# Fitting a minibinder to the arsenate reductase ArsC

Oily side chains gain from being buried, while charges and backbone groups need new partners once water is pushed away. The site considered here, on bacterial arsenate reductase ArsC, presents both problems at once: a helix and a strand mix hydrophobic surface with acidic and basic residues. All structures and binding effects below are computed predictions, with no experimental measurements behind them.

The target sequence: MQVLFICTGNSARSQISEGVLRSKAGNMVDVYSGGTFPAKQVNPFAIKVMAENGIDISKHYPKSLDQYLNKEFDIIITTCDRAKQSCPIFPGNAIRYHWNLDDPAEVENEEERLLAFRKTFNEISKRVDDLMEVIRHLNSNKGKSQQEKPFLVLNSDES

The starting binder: PPSFPFDDFEFDDDLERELYALLLMLILMIRRGDDDPENIEELIEQIIELIPKIIKKRREEQQ

This is the structural model for those sequences.
Amino acid sequence: MQVLFICTGNSARSQISEGVLRSKAGNMVDVYSGGTFPAKQVNPFAIKVMAENGIDISKHYPKSLDQYLNKEFDIIITTCDRAKQSCPIFPGNAIRYHWNLDDPAEVENEEERLLAFRKTFNEISKRVDDLMEVIRHLNSNKGKSQQEKPFLVLNSDES
Amino acid sequence: PPSFPFDDFEFDDDLERELYALLLMLILMIRRGDDDPENIEELIEQIIELIPKIIKKRREEQQ
């Protein structure tokens, strides 16, 4: 199962989404992200909020969608209206979702901006939980529960 | 995963798989209380576009 997150800069929302889904899903999915107009770096507030939640994206970098144009994805998710409008055509028959997420980087006050990034992380985590449920159902035609955890629901209150 | 209502539902083609995925996401978003109508509207539009294609394909398969 291959999943692509898209935003304009690939510096905040799509990077957080990639990191959260990869962290929660492990080897269940191959997760990618890219931008229609990549920024120079991942937003430091994205790195900070992810670290607050135990996820290291400090080595991530913004990537152009151009490197993905010949790849087939099972699921493609746009995280802002501008990226939705600019999204190129990919080969295959990907299931497309649109997550209309506010841009936390647009908050001018630095303290409020960090709070906005935390809010964005929490919203993405909830949407990733929904997405994981969809992915499980799409992958699971194997009958019953004899093997996998019935639901390894969020480990946020666990580890 | 364990069995559930769609356990016997095999996706004969990509259209049925896509419809199932869109409906499930829509249900999950509604249950969670997502108040962004644009997200819900886009899913509904995708579902509406798929239904005629599925009906046409099933008619062709019945001969």

The binder has 63 residues, so any higher residue number belongs to the target. Its second helix lies across the target's Ile95, Tyr97, Val134 and Leu138, and its third approaches the strand around His98. Each candidate is made from, and compared with, the reference: the best design so far, initially the starting binder.

## Arg32→Glu

Arg32→Glu, in helix 2, scores below the reference. The arginine rests against the target's Lys126 and forms a salt bridge with Asp130. With glutamate, the model cannot place the binder confidently, so new contacts are unknown. Putting an acid beside Asp130 plausibly turns attraction into repulsion.

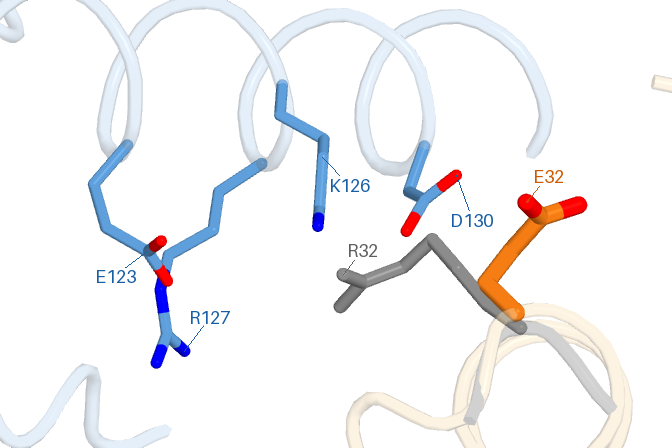
Arg32→Glu near Lys126, Arg127 and Asp130, with the old side chain gray, the new one orange and target residues blue. Each close-up shows one of several predicted models, with close polar atoms joined by dashes; the discussion ignores those that don't recur across predictions.

## Glu42→Ser

With Glu42→Ser in helix 3, the modelled interaction gets weaker. Glutamate pairs with the target's Lys84 and leans on His98, whereas serine only grazes Arg96. The binder moves, and its Ala21 loses a backbone hydrogen bond to Tyr97. Serine probably lacks both the reach and the charge for this basic patch.

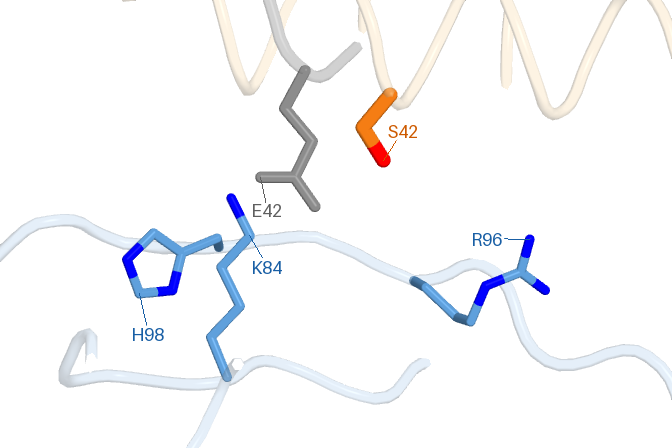
Glu42→Ser beside the target's Lys84, Arg96 and His98.

## Phe11→Asn

Phe11→Asn, early in helix 2, is predicted to be harmful. The phenyl ring covers the target's Leu138, but asparagine finds no lasting partner, and the binder settles differently. Lost hydrophobic contact may contribute in this arrangement, though that does not establish a need for a ring here.

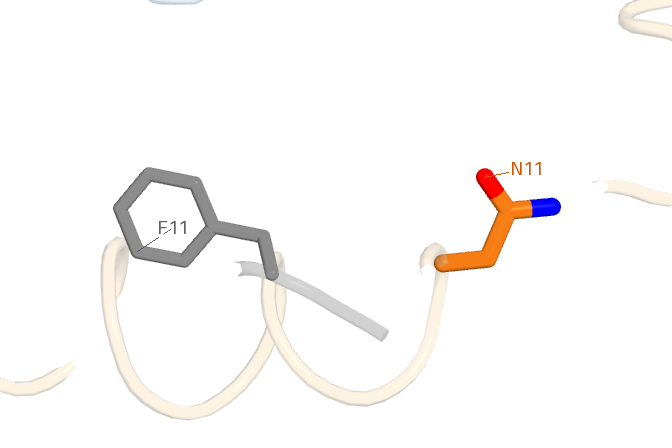
Phe11→Asn with the old binder overlaid on the new pose, and no target residue close enough to draw.

## Leu22→His

Leu22→His, in helix 2, scores about level with the reference and is not kept. Both side chains lie against the target's Tyr97, although the binder adjusts its position. This contact appears to tolerate a more polar ring.

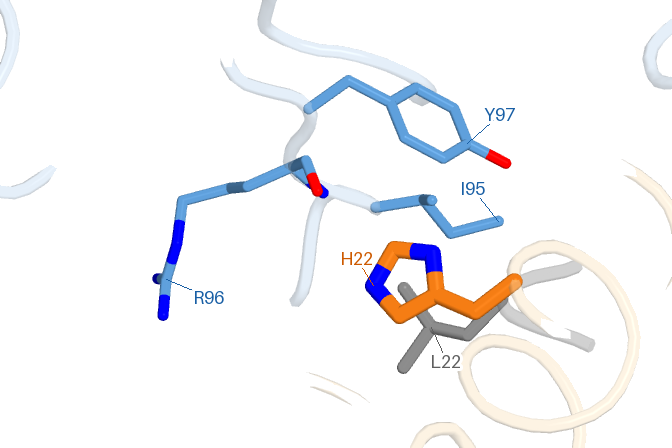
Leu22→His near the target's Ile95, Arg96 and Tyr97.

## Leu28→Lys

Leu28→Lys makes the binder less likely to bind, by the model. This helix 2 leucine sits against the target's Asp130 and Glu133, so a positive charge might seem a natural fit. Yet the lysine variant has no reliable predicted placement. Leucine's compact shape may matter more than charge pairing.

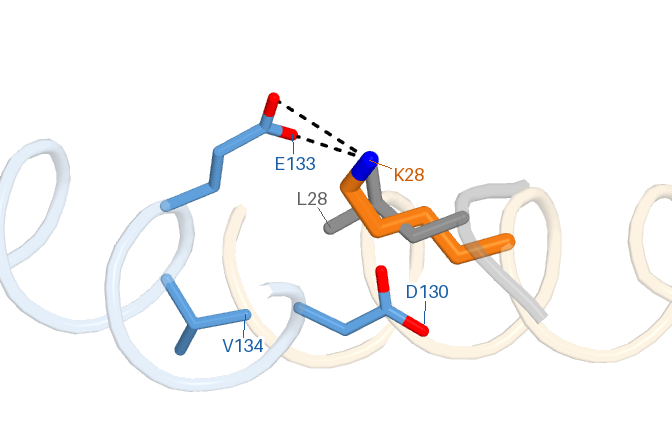
Leu28→Lys beside the target's Asp130, Glu133 and Val134.

## Glu18→Asn

The modelled interface improves with Glu18→Asn in helix 2. Asparagine retains glutamate's contact with the target's Ile95 and adds a hydrogen bond to the backbone of Asn93. Its amide can donate such a bond, which a charged carboxylate cannot, and this may explain the gain. The binder also shifts, bringing Leu22 and Met25 onto Ile95 while Ala21 loses its bond to Tyr97. This candidate becomes the reference.

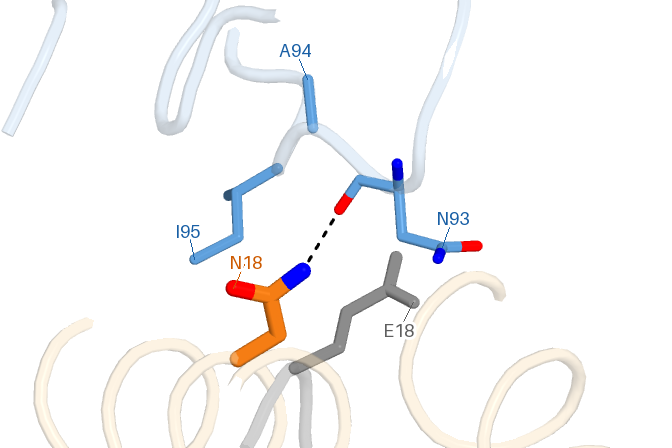
Glu18→Asn next to the target's Asn93, Ala94 and Ile95.

## Phe11→Tyr, Met25→Trp and Glu42→Val

Together, Phe11→Tyr and Met25→Trp in helix 2 and Glu42→Val in helix 3 score below the reference. Position 11 is marginal before and after. Tryptophan keeps methionine's contacts with the target's Ile95, Tyr97 and Val134 and also reaches Ile75, Ile77 and Leu131. Valine meets Tyr97 but gives up the Lys84 salt bridge. The broader hydrophobic contact does not rescue the combination, and no single mutation can be blamed.

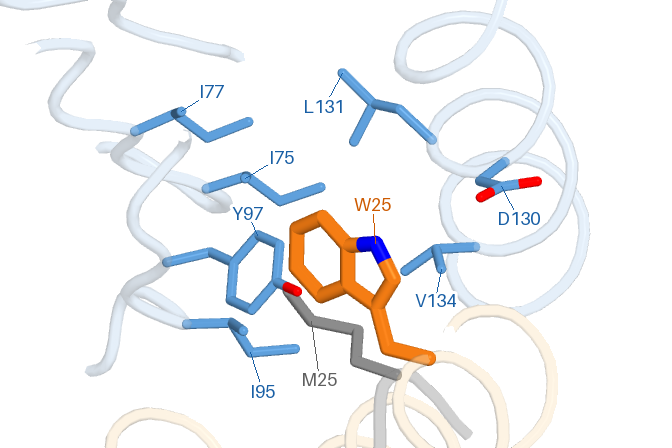
Met25→Trp among the target's Ile75, Ile77, Ile95, Tyr97, Leu131 and Val134.

## Phe9→Tyr, Asp13→Pro and Lys53→Gln

The modelled interface deteriorates with Phe9→Tyr, Asp13→Pro and Lys53→Gln. Position 9, in a loop, has no stable target contact either way. Asp13 in helix 2 brushes Gln146, and Lys53 in helix 3 hydrogen-bonds to Asn93; neither replacement maintains its contact. The lost bond or proline's strain on a helix could be responsible.

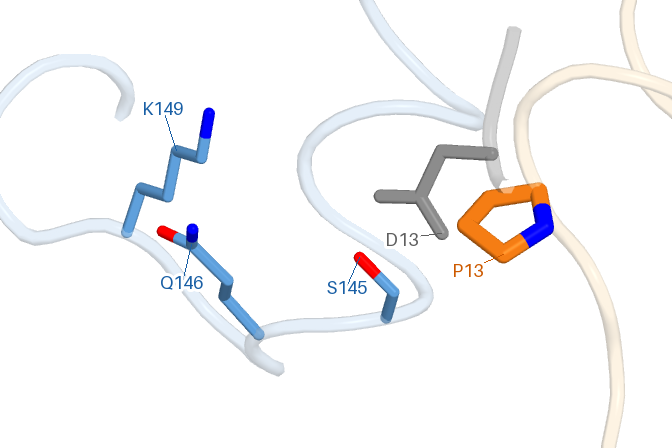
Asp13→Pro near the target's Ser145, Gln146 and Lys149.

## Arg17→Lys

Arg17→Lys, in helix 2, weakens the modelled interaction. In this reference, arginine lies against the target's Leu138 and forms a salt bridge with Asp74. Lysine only skims Leu138, and the binder's Tyr20 loses its contacts with Leu138 and Asn141. The charge is unchanged, which suggests that arginine's length and flat guanidinium group matter.

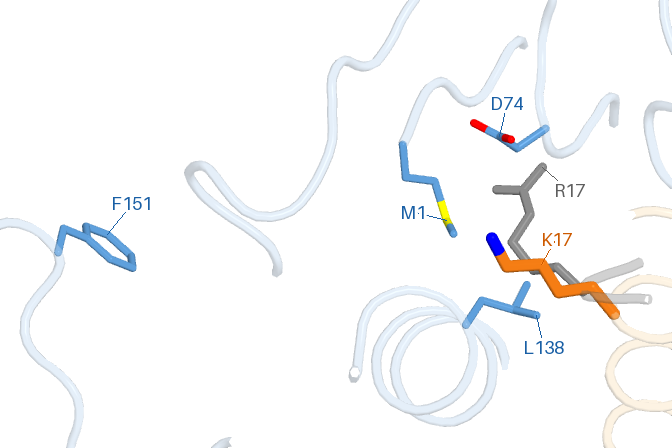
Arg17→Lys near the target's Asp74, Leu138 and Phe151.

## Glu10→Arg, Leu15→Met and Leu24→Ala

The helix 2 combination of Glu10→Arg, Leu15→Met and Leu24→Ala is predicted to be harmful. Arg10 reaches the target's Lys144, where glutamate had no regular partner, but Met15 loses leucine's contact with Asn93. Leu24 covers Val134 and His137, while alanine scarcely reaches Val134. Thinner hydrophobic packing is a plausible cause, though it is not isolated.

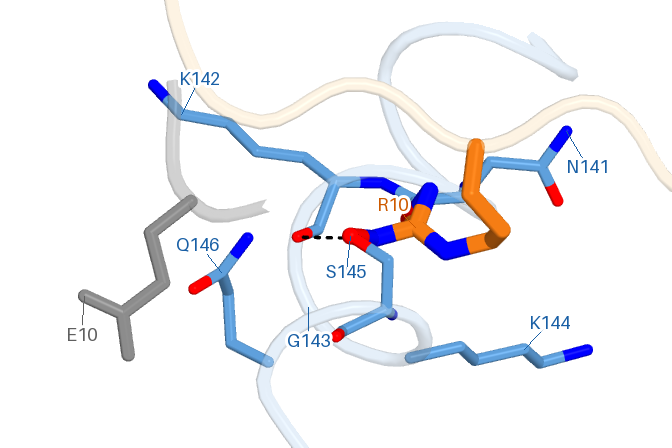
Glu10→Arg near the target's Asn141 through Gln146, with the old binder overlaid on the new pose.

## Arg17→Tyr

Arg17→Tyr scores below the reference. The ring contacts the target's Leu138, Asn141 and Lys142 but cannot form the Asp74 salt bridge, and the binder's Asn18 slips off Ile95. Like charge alone, a flat surface alone seems a poor substitute for arginine at this helix 2 position.

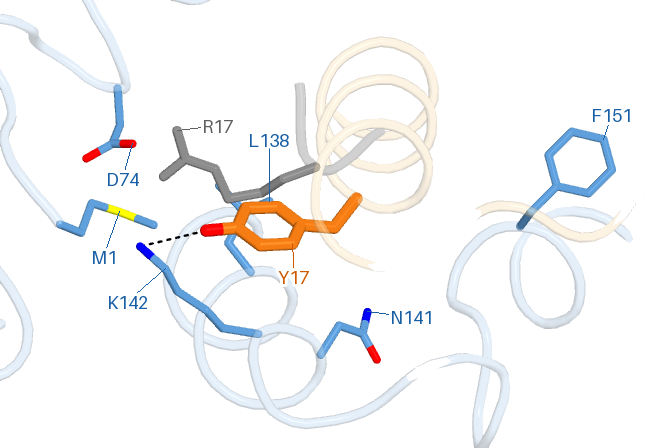
Arg17→Tyr near the target's Asp74, Leu138, Asn141 and Lys142.

## Phe6→Leu

Phe6→Leu, in helix 1, is predicted to be harmless, with no gain either. Neither side chain consistently touches the target, which probably explains the tie. The reference keeps phenylalanine.

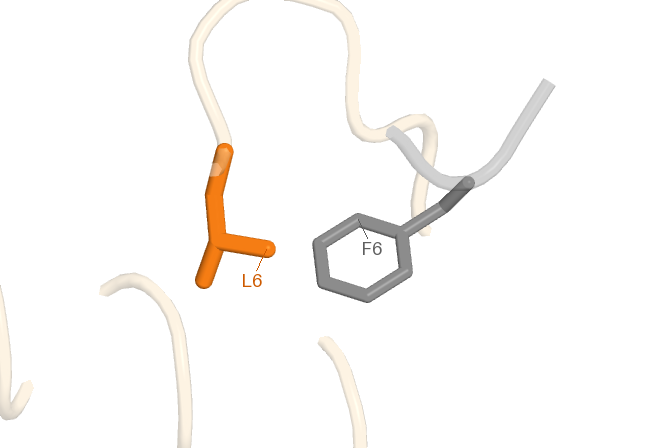
Phe6→Leu with the old binder overlaid on the new pose, and no target residue within drawing range.

## Met29→Leu

The score is essentially unchanged by Met29→Leu in helix 2, and the mutation is left behind. Both hydrophobic side chains rest on the target's Tyr97, which appears to accept either. The binder's Leu15 loses contact with Asn93 at no evident cost.

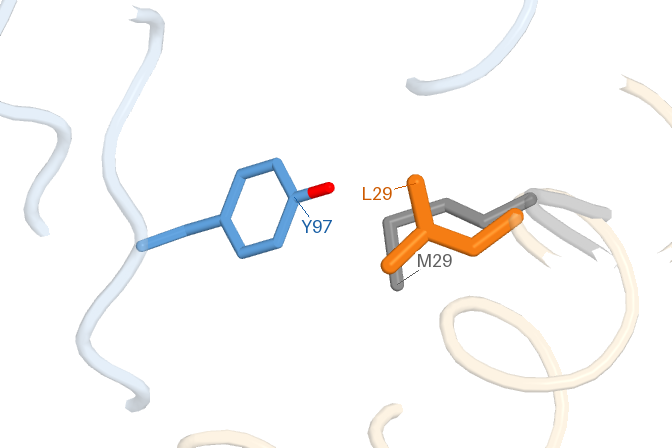
Met29→Leu against the target's Tyr97.

## Pro1→Gln, Phe11→Pro and Asn39→Ser

Pro1→Gln, Phe11→Pro and Asn39→Ser together make the modelled interaction stronger. The terminal residue stays unengaged. Position 11 exchanges a faint contact with the target's Gln146 for faint ones with His137 and Asn141; proline is often tolerated near a helix's start. In helix 3, Ser39 retains asparagine's hydrogen bond to the His98 backbone but leaves Tyr97.

As the binder moves, Asp36 gains a hydrogen bond to Asn100 and Glu38 a backbone bond with Lys84. The Arg17–Asp74 and Asn18–Asn93 bonds disappear, so neither seems indispensable. Credit cannot be divided among the mutations, and all three enter the reference.

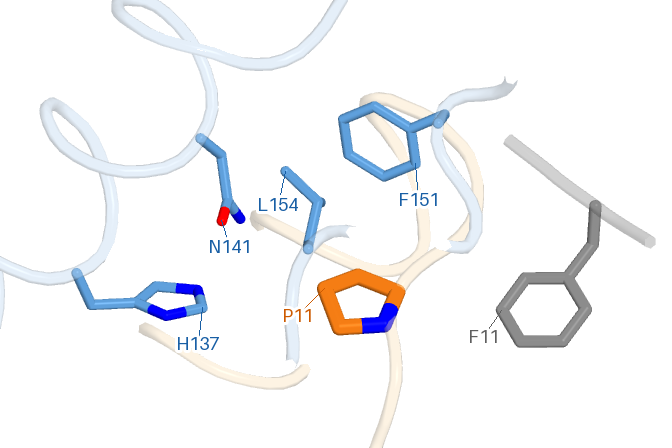
Phe11→Pro near the target's His137, Asn141, Phe151 and Leu154, with the old binder overlaid on the new pose.

## Asp36→Ala, Glu38→Lys and Glu42→Ala

Asp36→Ala, Glu38→Lys and Glu42→Ala score far below the reference. In the loop before helix 3, Ala36 loses the hydrogen bond to the target's Asn100. Within that helix, Lys38 trades a salt bridge with Lys84 for one with Asp81, and Ala42 abandons bridges to Lys84 and Arg96. The new pairing apparently cannot compensate for stripping acids from this basic patch, although the individual costs are unknown.

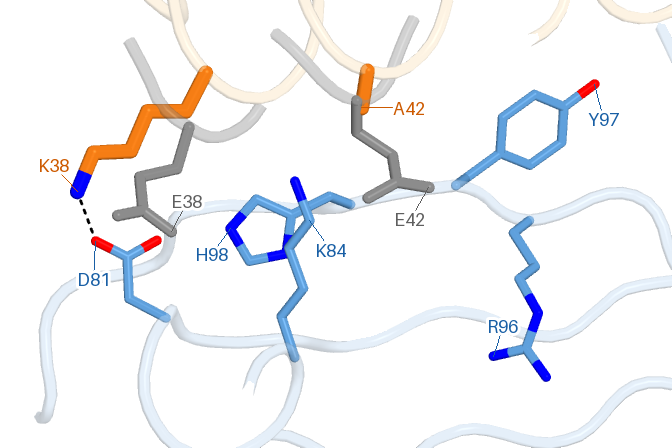
Glu38→Lys and Glu42→Ala near the target's Asp81, Lys84, Arg96 and His98.

## Leu43→Ile

With Leu43→Ile in helix 3, the binder is more likely to bind, by the model. Both isomers sit against the target's Tyr97, so the contacts do not explain the gain; a subtly better fit is possible. Isoleucine joins the reference.

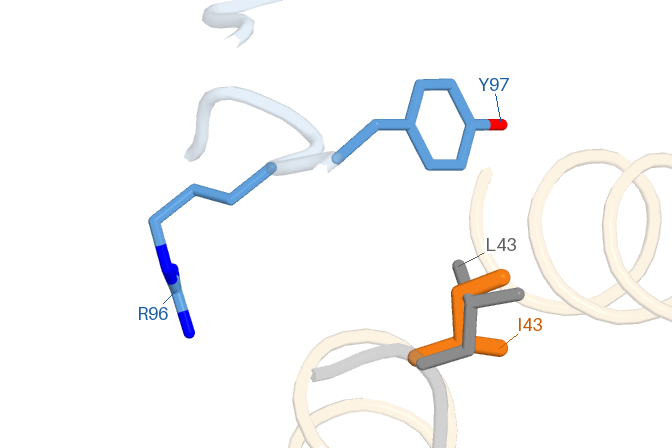
Leu43→Ile beside the target's Arg96 and Tyr97.

## Arg32→Asn

The modelled interface deteriorates with Arg32→Asn in helix 2. Asparagine removes a close approach to the target's positive Arg127, but reduces the Asp130 salt bridge to a hydrogen bond. The binder's Asp34 also moves near the similarly charged Asp130. Together with the glutamate result, this suggests that position 32 benefits from a positive charge.

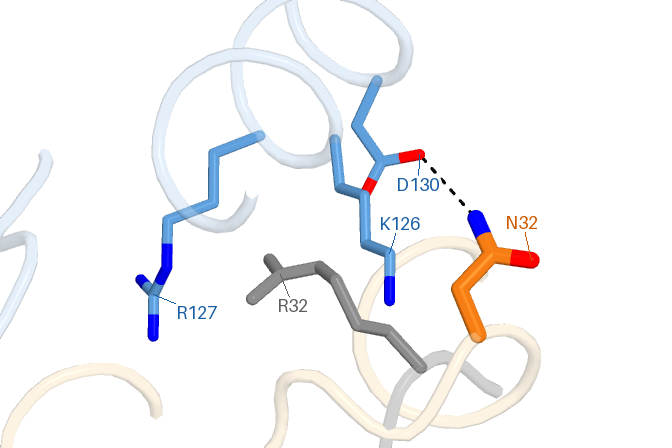
Arg32→Asn near the target's Lys126, Arg127 and Asp130.

## Tyr20→Trp, Leu22→Ile and Leu28→Phe

Tyr20→Trp, Leu22→Ile and Leu28→Phe, all in helix 2, make the modelled interaction much weaker. Each keeps its target partners: His137 for position 20, Ile95 for 22, and Asp130 and Glu133 for 28. Elsewhere, Glu49 gains a salt bridge with Arg96, while Asp34 approaches the acidic Glu123. These contacts do not account for so large a drop, though the altered shapes may fit poorly.

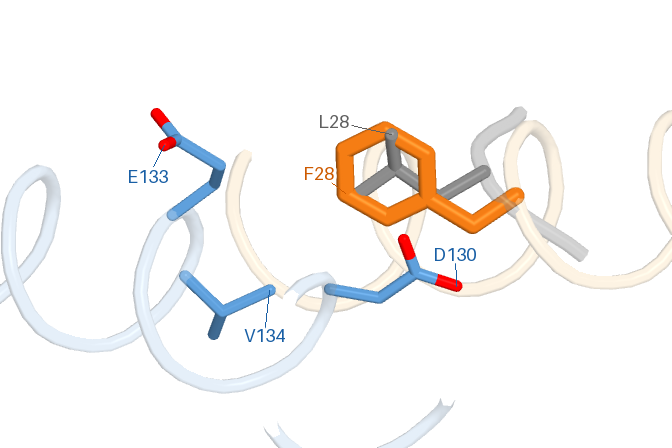
Leu28→Phe beside the target's Asp130, Glu133 and Val134.

## The resulting design

The best design overall carries Pro1→Gln, Phe11→Pro, Glu18→Asn, Asn39→Ser and Leu43→Ile. It scores far above the starting binder, and its interface is predicted with confidence.

Its sequence: QPSFPFDDFEPDDDLERNLYALLLMLILMIRRGDDDPESIEEIIEQIIELIPKIIKKRREEQQ

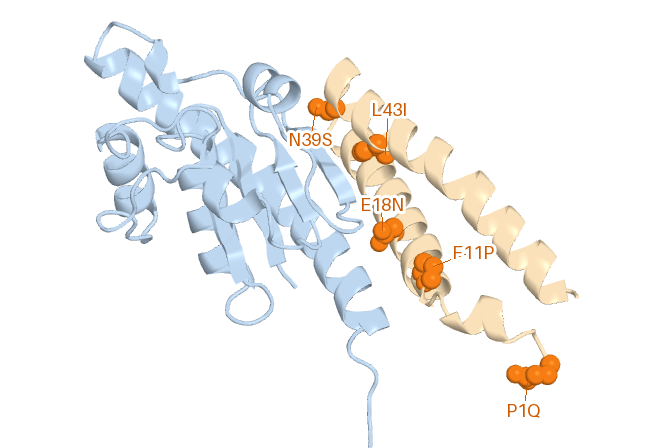
The final complex, with the target pale blue, the binder pale orange and side chains that differ from the start shown as orange spheres.

## What ArsC wants from a binder

The predictions favor a hydrophobic center of moderately sized side chains. The binder's Ala21, Leu22, Leu24, Met25 and Ile43 cover the target's Ile95, Tyr97, Leu131, Val134 and Leu138, with Tyr20 against His137. Isoleucine is preferred to leucine at 43, while histidine at 22 and leucine at 29 are tolerated. Leucine remains the best choice tried at 28, despite its acidic neighbors.

Around that center, the model favors arginine at 17 beside Leu138, arginine at 32 to pair with Asp130, and glutamate at 42 for Lys84 and Arg96. Polar side chains engage the target's backbone in the final complex: Asn18 at Asn93, Gln46 at Arg96 and Ser39 at His98. Asp36 adds a bond to Asn100.

The predictions argue against replacing either arginine, putting lysine at 28, or removing the acids from the start of helix 3 and its preceding loop. Larger aromatics at 20, 25 and 28, and alanine at 24, also call for caution, though each appears only in a combination that scores below its reference.